Client: What is the target, and what are the starting sequences?

Consultant: It is an HPt domain-containing protein from Acidobacteriota, possibly one domain of a longer chain. HPt domains typically relay phosphoryl groups in bacterial signalling. The binder is a nanobody, and both chains are numbered sequentially from their first residue.

Client: For reference, here are both.
Target: MATDPDSGLRGEDPADSRLDLDVMDQLLGLDDGEVGLLEEMLGLYKEDTPGRIEAIGVALAEGDMAEMADVAHAVKGSAGTMGAPKVRAVAALLEGGGRQGKWEAPAGELLERLKAAYGESVAALEAFVAARKAG
Starting nanobody: QVQLQESGGGLVQAGGSLRLSCAASGNISDLVLQGWYRQAPGKEREFVAGIVRTRTRYADSVKGRFTISRDNAKNTVYLQMNSLKPEDTAVYYCAALGFDDANIYWGQGTQVTVSS

A model of the two together, with the target as the first chain:
């Protein structure tokens, strides 16, 4: 569509908590207001994160809670870098469960929530990038 | 956890060249962006050149004159500045962004002065 008004997000501003707007401003500021850096970092996020989520699942299945927590920590960090607060929050719950034995939900449920949050974050980031390229 | 140290600044005549270095130390395996910013007196800091994992990026004002490169063995990023102009006069800052720790790291800055 040559004209996508993006009415739900107003083009430049995400409409919900899928993206941290302060992080978006920081990343745009590092690129003098351009979106290219953010777009390249989104590529790295998409390259790295699915394998990390799979590694969390493998570590859980093997009972390796230390490894699971270490990988969850990396997902938490990169989600923070990308301004993906839901991914960060669920990764933090997995990390905390693995390190402290205090689970807010079963690990398998948290892993499924992590997968869903990741997919949502990619869609939101892609929309954010696309809106800035179109405007 | 990451320290950046710039060197190579100085005074040079217009048309001359300088090579800036930024040595990184500490927990550097996570760095995804390494680059250079500059700030002239009374102006906001601006992007100059950067490497995002494998790709180089340049501000329009320096394209064709400046070249960024990285020596992974020395954990050092270089900015070769050619055909310098008085407008390039600024404090040059090395910067790095950690992908997994969400931190932006800055060096102390090195002065570049280009005399007319």
């Amino acid at each position: 569509m040559a004209t996508d008004p993006d009415s739900g997000l107003r083009g430049e501003d995400p409409a919900d908590s899928r993206l941290d707007l302060d992080v978006m401003d920081q990343l745009l500021g590092l690129d003098d207001g351009e979106v290219g850096l953010l777009e390249e970092m989104l590529g790295l996020y998409k390259e790295d994160t699915p394998g990390r989520i799979e590694a969390i699942g493998v570590a859980l299945a093997e009972g390796d809670m230390a490894e699971m927590a270490d990988v969850a920590h990396a997902v938490k960090g990169s989600a923070g870098t990308m301004g993906a607060p839901k991914v960060r929050a669920v990764a933090a719950l997995l990390e905390g469960g693995g390190r402290q034995g205090k689970w807010e939900a079963p690990a398998g449920e948290l892993l499924e929530r992590l997968k869903a949050a990741y997919g949502e974050s990619v869609a939101a980031l892609e929309a954010f990038v696309a809106a800035r390229k179109a405007g | 956890q990451v320290q950046l140290q710039e060197s190579g600044g100085g005074l040079v005549q217009a048309g001359g060249s300088l090579r800036l270095s930024c040595a990184a130390s500490g927990n550097i395996s996570d760095l995804v962006l390494q680059g250079w910013y500059r700030q002239a007196p009374g102006k906001e800091r601006e992007f100059v050149a950067g490497i995002v994992r494998t790709r180089t990026r340049y501000a329009d004002s320096v394209k064709g004159r400046f070249t960024i490169s990285r020596d992974n063995a020395k954990n050092t990023v270089y900015l070769q500045m050619n055909s310098l102009k008085p407008e390039d006069t600024a404090v040059y800052y090395c910067a790095a962004l950690g992908f997994d720790d969400a931190n932006i790291y800055w060096g102390q800055g090195t002065q570049v002065t280009v005399s007319s």
What does the site look like, and how far can we trust what is said about it?

Consultant: The site is mostly helical. Greasy side chains such as Leu30, Leu37, Met41, Leu44 and Met82 sit among acidic ones (Asp31, Asp32, Glu40, Asp48), with basic Arg52 and Arg88 and a small-residue stretch from Gly77 to Thr81 nearby. The starting binder reaches it with all three CDR loops and some framework residues. The structures and binding effects described here are plausible, but they are computed, not measured.

Client: The first step makes two replacements: valine 32 to tryptophan in CDR1 and arginine 53 to isoleucine in CDR2. Do they disrupt the binder's association with the target?

Consultant: Yes, the association is predicted to be badly disrupted, so the starting design remains the current lead. There, Val32 and Arg53 both pack against the target's Leu44. With the replacements, the model settles on no trustworthy pose, leaving no new contacts to read. Tryptophan's much greater bulk may be hard to fit, but the pair cannot be separated.

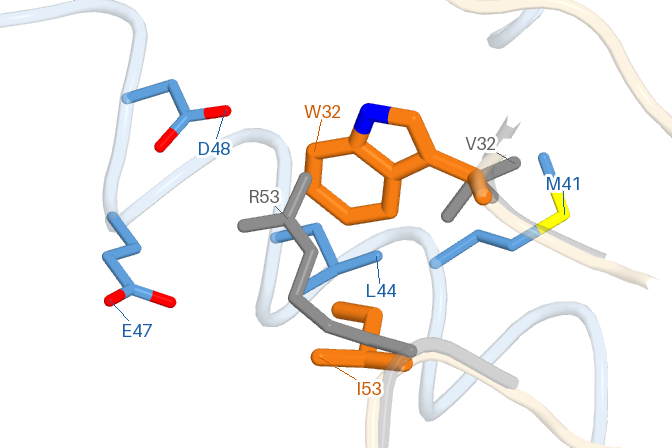
Valine 32 to tryptophan and arginine 53 to isoleucine, laid onto the earlier pose near the target's Met41, Leu44, Glu47 and Asp48; old side chains are gray, new ones orange and target residues blue. In every panel, a dashed line is a polar contact in that particular model; only those that persist from model to model count as bonds in the text.

Client: Next is phenylalanine 99 to methionine, in CDR3. Would you expect it to loosen the binder's hold on the target?

Consultant: No, the predicted hold is about the same, and the lead stays as it is. Phe99 packs on the target's Met41, Leu44, Tyr45, Ser78 and Met82, while its backbone hydrogen-bonds to Thr81. Met99 keeps that bond and the packing on Tyr45, Ser78 and Met82. It gives up Met41 and Leu44 but adds packing on Thr81. One hydrophobic side chain replaces another, which probably explains the near-even result.

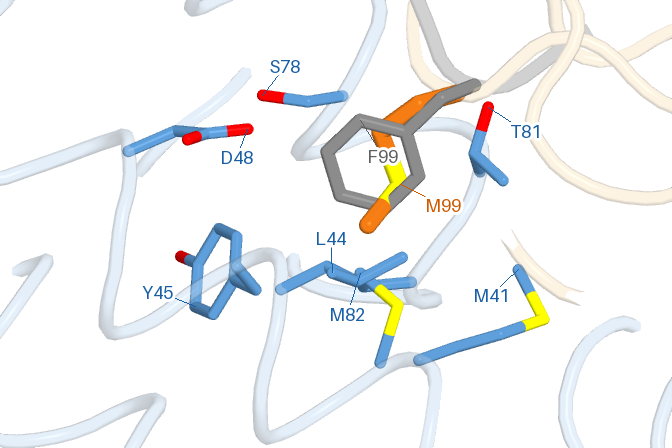
Phenylalanine 99 to methionine, with the target's Met41, Leu44, Tyr45, Asp48, Ser78, Thr81 and Met82.

Client: Isoleucine 104 to leucine, also in CDR3: is it correct to say that this variant outperforms the current lead in binding the target?

Consultant: Correct; it is predicted to bind better, and Leu104 is carried forward. Both side chains pack on the target's Gln26 and Leu30, so the listed contacts do not explain the gain. The two differ only in where the side chain branches, so a subtler matter of fit is possible.

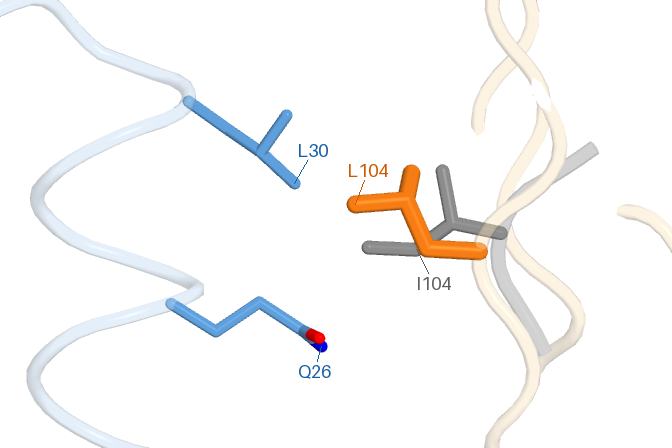
Isoleucine 104 to leucine, beside the target's Gln26 and Leu30.

Client: Evaluate leucine 104 to threonine: better binder, worse binder, or equivalent?

Consultant: A worse binder, by prediction, so Leu104 stays. Leucine's packing on Gln26 and Leu30 disappears, and threonine makes no steady contact with the target. Being smaller and more polar, it is probably a poor partner for Leu30. Phe99 also loses its packing on Met41, though Arg55 gains some on Glu40.

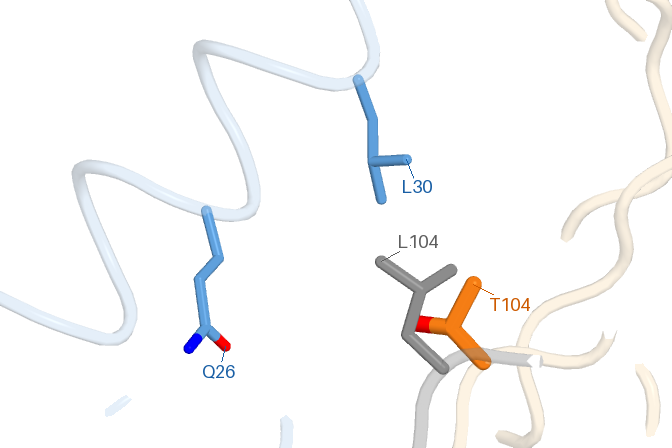
Leucine 104 to threonine, beside the target's Gln26 and Leu30.

Client: In CDR1, how does leucine 33 to asparagine look for binding?

Consultant: Poor; binding is predicted to deteriorate, and the lead is unchanged. Leu33 only grazes the target's Leu30 and Leu37. Asn33 packs on Met41 instead, and Leu97 picks up Thr81, yet these extra contacts do not rescue the variant. A likely reason is that a polar amide is poorly matched to such greasy neighbours.

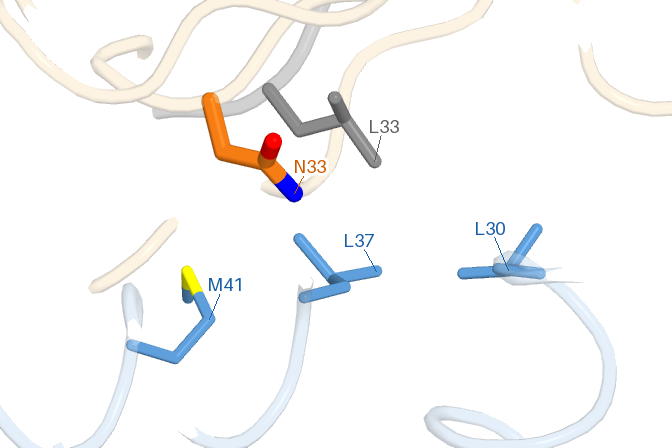
Leucine 33 to asparagine, near the target's Leu30, Leu37 and Met41.

Client: The next step pairs phenylalanine 99 to tryptophan with aspartate 100 to proline. Does that disrupt the association?

Consultant: Yes, the predicted association is weaker, and neither replacement is kept. Trp99 holds all of phenylalanine's packing, adds Thr81 and hydrogen-bonds to Asp48. At the neighbouring position, Asp100 has a salt bridge with the target's Arg52 and packs on Ala74. Pro100 loses both, packing on Ser78 and forming backbone hydrogen bonds to Ser78 and Thr81 instead. The lost charge pairing may be what hurts, but this step alone cannot assign the blame.

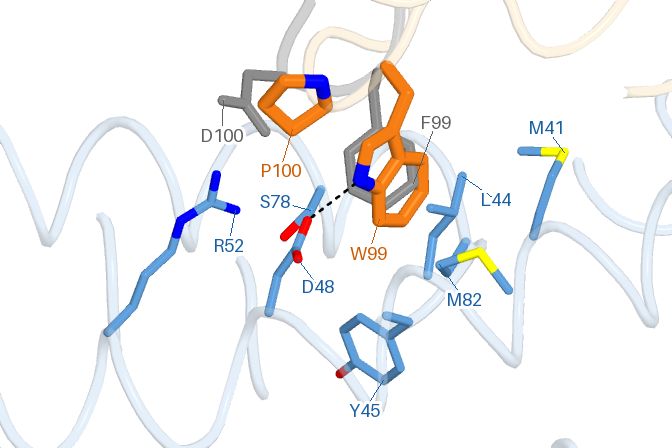
Phenylalanine 99 to tryptophan with aspartate 100 to proline, near the target's Met41, Leu44, Tyr45, Asp48, Arg52, Ser78 and Met82.

Client: Back to position 104: would you expect leucine to methionine to loosen the hold?

Consultant: Yes, it is predicted to loosen, so leucine remains. Met104 still packs on Leu30 but no longer on Gln26. Elsewhere, the backbone hydrogen bond from Phe47 to Asp32 disappears, while Arg55 gains packing on Glu40. Methionine is also hydrophobic, so greasiness alone does not seem to be enough here.

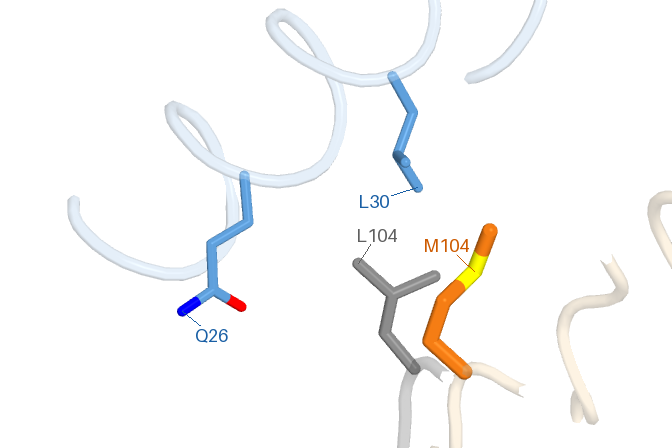
Leucine 104 to methionine, beside the target's Gln26 and Leu30.

Client: Now leucine 97 to isoleucine together with glycine 98 to valine, both in CDR3. Is it correct to say that this variant outperforms the current lead?

Consultant: Incorrect; it is predicted to underperform, and both original residues stay. Ile97 keeps leucine's packing on Met41. Gly98, however, gives a backbone hydrogen bond to Thr81, which Val98 loses, scarcely touching that residue. Ala102 also shifts its packing from Thr81 to Gly77. Valine's added bulk may disturb the loop, although the two replacements are not tested apart.

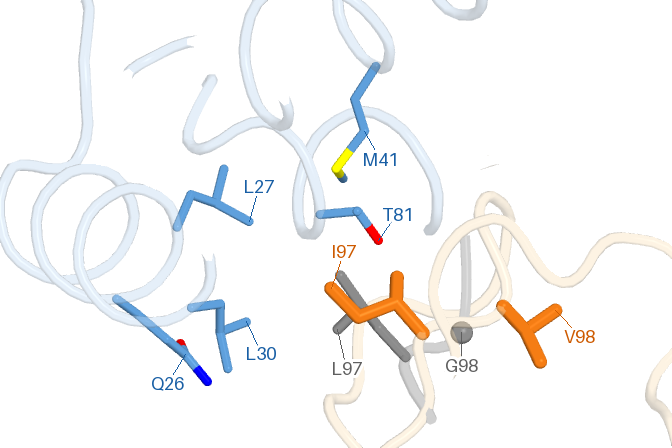
Leucine 97 to isoleucine and glycine 98 to valine, near the target's Gln26, Leu27, Leu30, Met41 and Thr81.

Client: Evaluate phenylalanine 99 to tryptophan on its own: better, worse or equivalent?

Consultant: A far better binder, by prediction, and Trp99 joins the lead. It keeps phenylalanine's packing and its backbone bond to Thr81. It adds packing on Thr81, a hydrogen bond to Asp48 and a backbone-to-backbone bond with Ser78. Tryptophan's larger aromatic surface, with a polar group that phenylalanine lacks, probably suits this mixed pocket. The comparison also clarifies the earlier pair: alongside Trp99, proline at 100 is predicted to be costly.

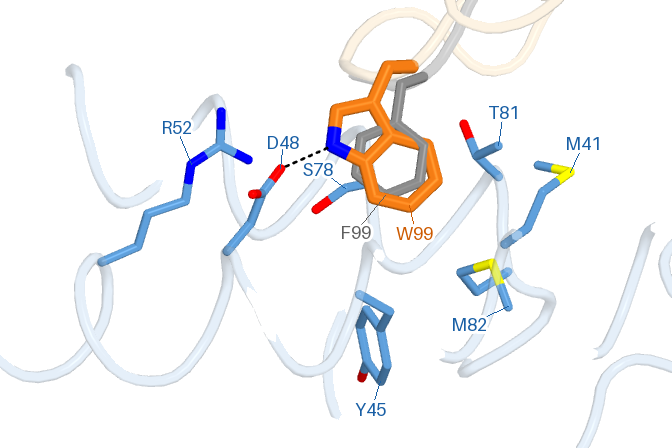
Phenylalanine 99 to tryptophan, with the target's Met41, Tyr45, Asp48, Arg52, Ser78, Thr81 and Met82.

Client: How do glutamine 34 to asparagine in CDR1 and arginine 55 to lysine in CDR2 look together?

Consultant: Poor; the pair is predicted to weaken binding, and neither is adopted. Position 34 has no steady target contact before or after. Lys55 packs on Glu40, which Arg55 only brushes. The visible losses lie elsewhere: Arg53 drops its salt bridge with Asp48, Arg57 drops its own with Glu40, and Trp99 loses Met41. Losing those charge pairs may outweigh the local gain, but which replacement is responsible is unclear.

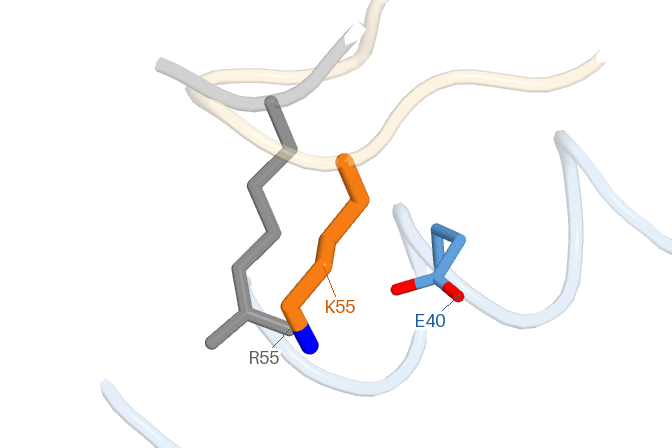
Arginine 55 to lysine, beside the target's Glu40.

Client: Next come arginine 53 to tyrosine and aspartate 100 to glutamate. Do they disrupt the association?

Consultant: No, it is predicted to be essentially unaffected, and the lead keeps Arg53 and Asp100. Tyr53 still packs on Leu44 but lacks the charge for arginine's salt bridge with Asp48. Glu100 preserves both the salt bridge with Arg52 and the packing on Ala74, as expected when the negative charge is retained. Trp99's backbone bond with Ser78 and Ala102's packing on Gly80 are lost. How these effects balance cannot be divided between the two replacements.

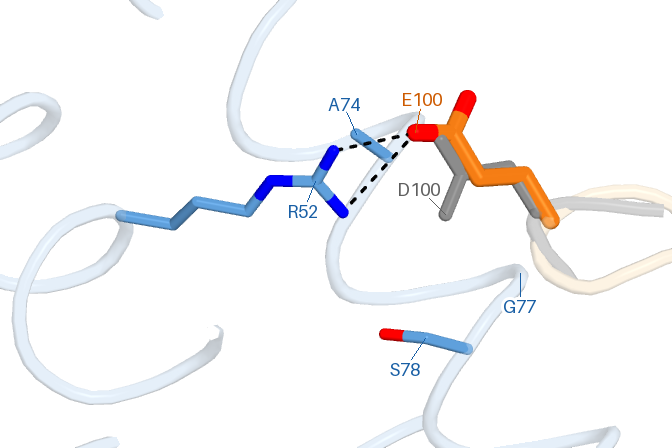
Aspartate 100 to glutamate, near the target's Arg52, Ala74, Gly77 and Ser78.

Client: Suppose aspartate 100 to glutamate is combined with alanine 102 to glutamate. Would that loosen the hold?

Consultant: No, it is predicted to tighten it, and both glutamates are carried forward. Glu100 again keeps its predecessor's contacts. Ala102 packs on Gly80 and Thr81; Glu102 trades Thr81 for Gly77 and Arg88, and forms a salt bridge with Arg88. That new pairing of opposite charges is a plausible source of the gain, though the replacements arrive together. Trp99 loses its backbone bond with Ser78 here too.

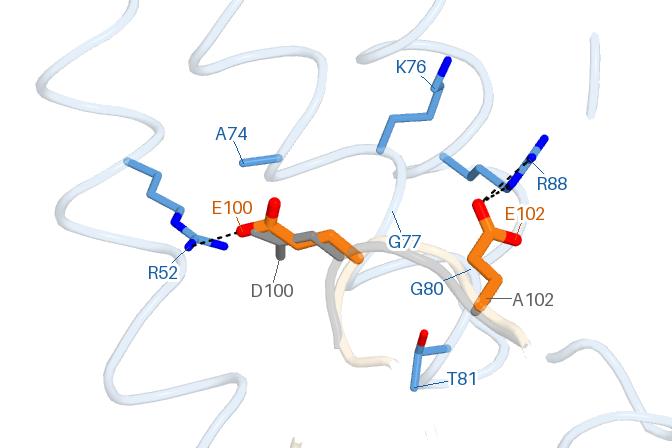
Aspartate 100 to glutamate and alanine 102 to glutamate, near the target's Arg52, Ala74, Lys76, Gly77, Gly80, Thr81 and Arg88.

Client: Is it correct to say that returning leucine 104 to isoleucine outperforms the current lead?

Consultant: Incorrect; it is predicted to bind less well, so Leu104 stays. The packing on Gln26 and Leu30 looks the same either way, so the contacts again offer no explanation. The preference for leucine does agree with the earlier swap in the opposite direction.

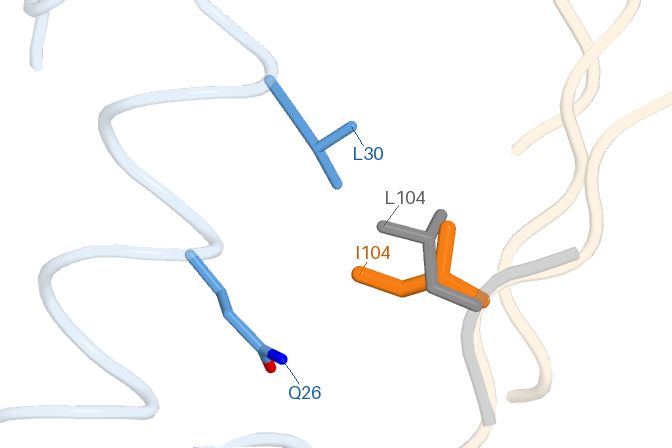
Leucine 104 to isoleucine, beside the target's Gln26 and Leu30.

Client: Evaluate valine 52 to threonine, in CDR2, with leucine 104 to lysine.

Consultant: A far worse binder, by prediction; neither is kept. Thr52 retains valine's packing on Glu40 and adds a hydrogen bond to it. Lys104 keeps Leu30 but loses Gln26. Phe47 also gives up its backbone bond to Asp32, and Arg53 its packing on Leu44. A charged lysine is probably ill suited to packing against Leu30, though threonine's share of the damage remains unknown.

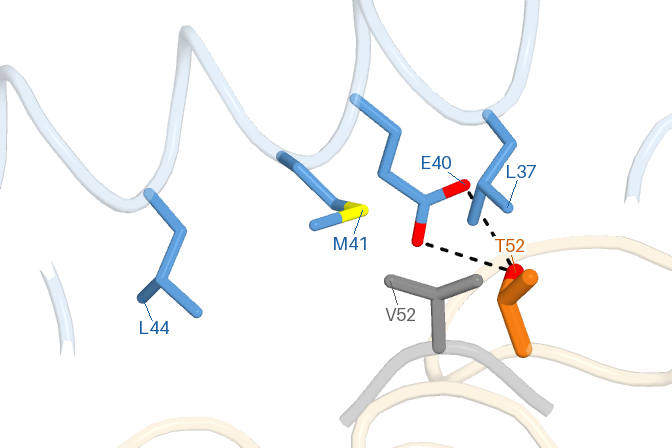
Valine 52 to threonine, near the target's Leu37, Glu40, Met41 and Leu44.

Client: And leucine 33 to arginine, in CDR1: how does that look?

Consultant: Poor; binding is predicted to deteriorate sharply, and Leu33 stays. Arg33 packs on Leu37, which leucine barely reaches, while Arg57 loses its own packing there. As with asparagine, more contact does not mean better binding. Placing a charge beside Leu30 and Leu37 is the likely problem.

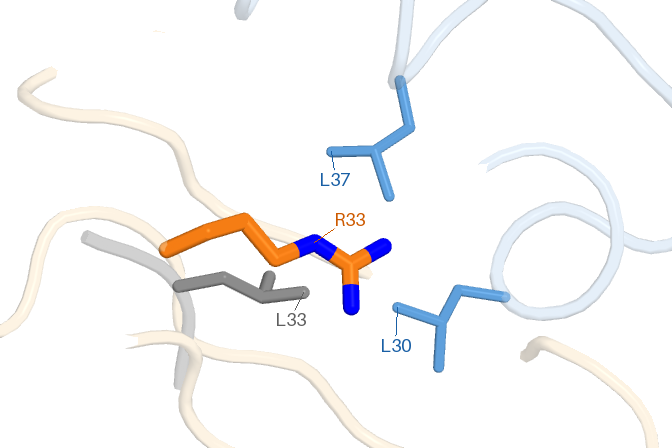
Leucine 33 to arginine, near the target's Leu30 and Leu37.

Client: Which design ends up best overall?

Consultant: The lead carrying Trp99, Glu100, Glu102 and Leu104, predicted to bind far better than the starting nanobody.
Best design: QVQLQESGGGLVQAGGSLRLSCAASGNISDLVLQGWYRQAPGKEREFVAGIVRTRTRYADSVKGRFTISRDNAKNTVYLQMNSLKPEDTAVYYCAALGWEDENLYWGQGTQVTVSS

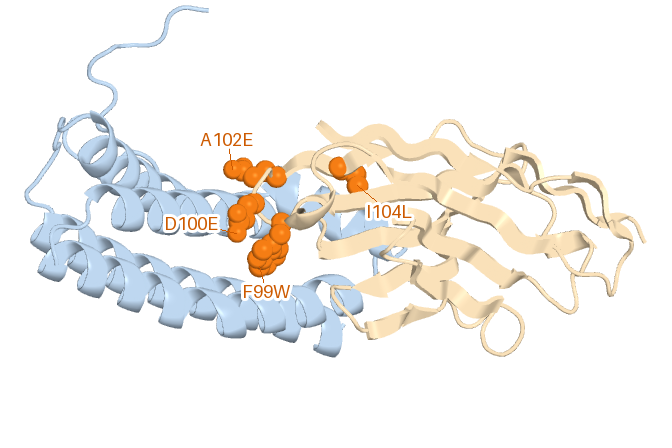
The whole complex, with the target pale blue, the binder pale orange and the side chains that differ from the start shown as orange spheres.

Client: So what does this target want from a binder?

Consultant: The predictions favor a CDR3-centred interface. Position 99 wants a large aromatic: tryptophan spans the pocket from Met41 to Met82 and also reaches Asp48. Position 104 wants leucine specifically; isoleucine, methionine and threonine each fare worse alone, and lysine does in a pair.

Acidic residues suit positions 100 and 102, facing Arg52 and Arg88. Aspartate and glutamate make the same contacts at 100, and the benefit of glutamate at 102 is inferred from a paired step. Proline at 100 is best avoided beside Trp99. Glycine at 98 seems worth keeping for its backbone bond to Thr81, though valine there is tested only with a second change.

In CDR2, Arg53 and Arg57 pair with acidic Asp48, Asp31 and Glu40. That makes basic residues sensible there, although tyrosine at 53 comes out even in a paired step. In CDR1, position 33 should stay hydrophobic, since both asparagine and arginine are predicted to hurt. In the framework, Tyr37 and Trp106 pack on Leu30, and Tyr37 also hydrogen-bonds to its backbone. Glu46 sits near Asp32, an untested clash of like charges.

The broader lesson is to match the character of each patch, and not to judge a replacement by its added contacts alone.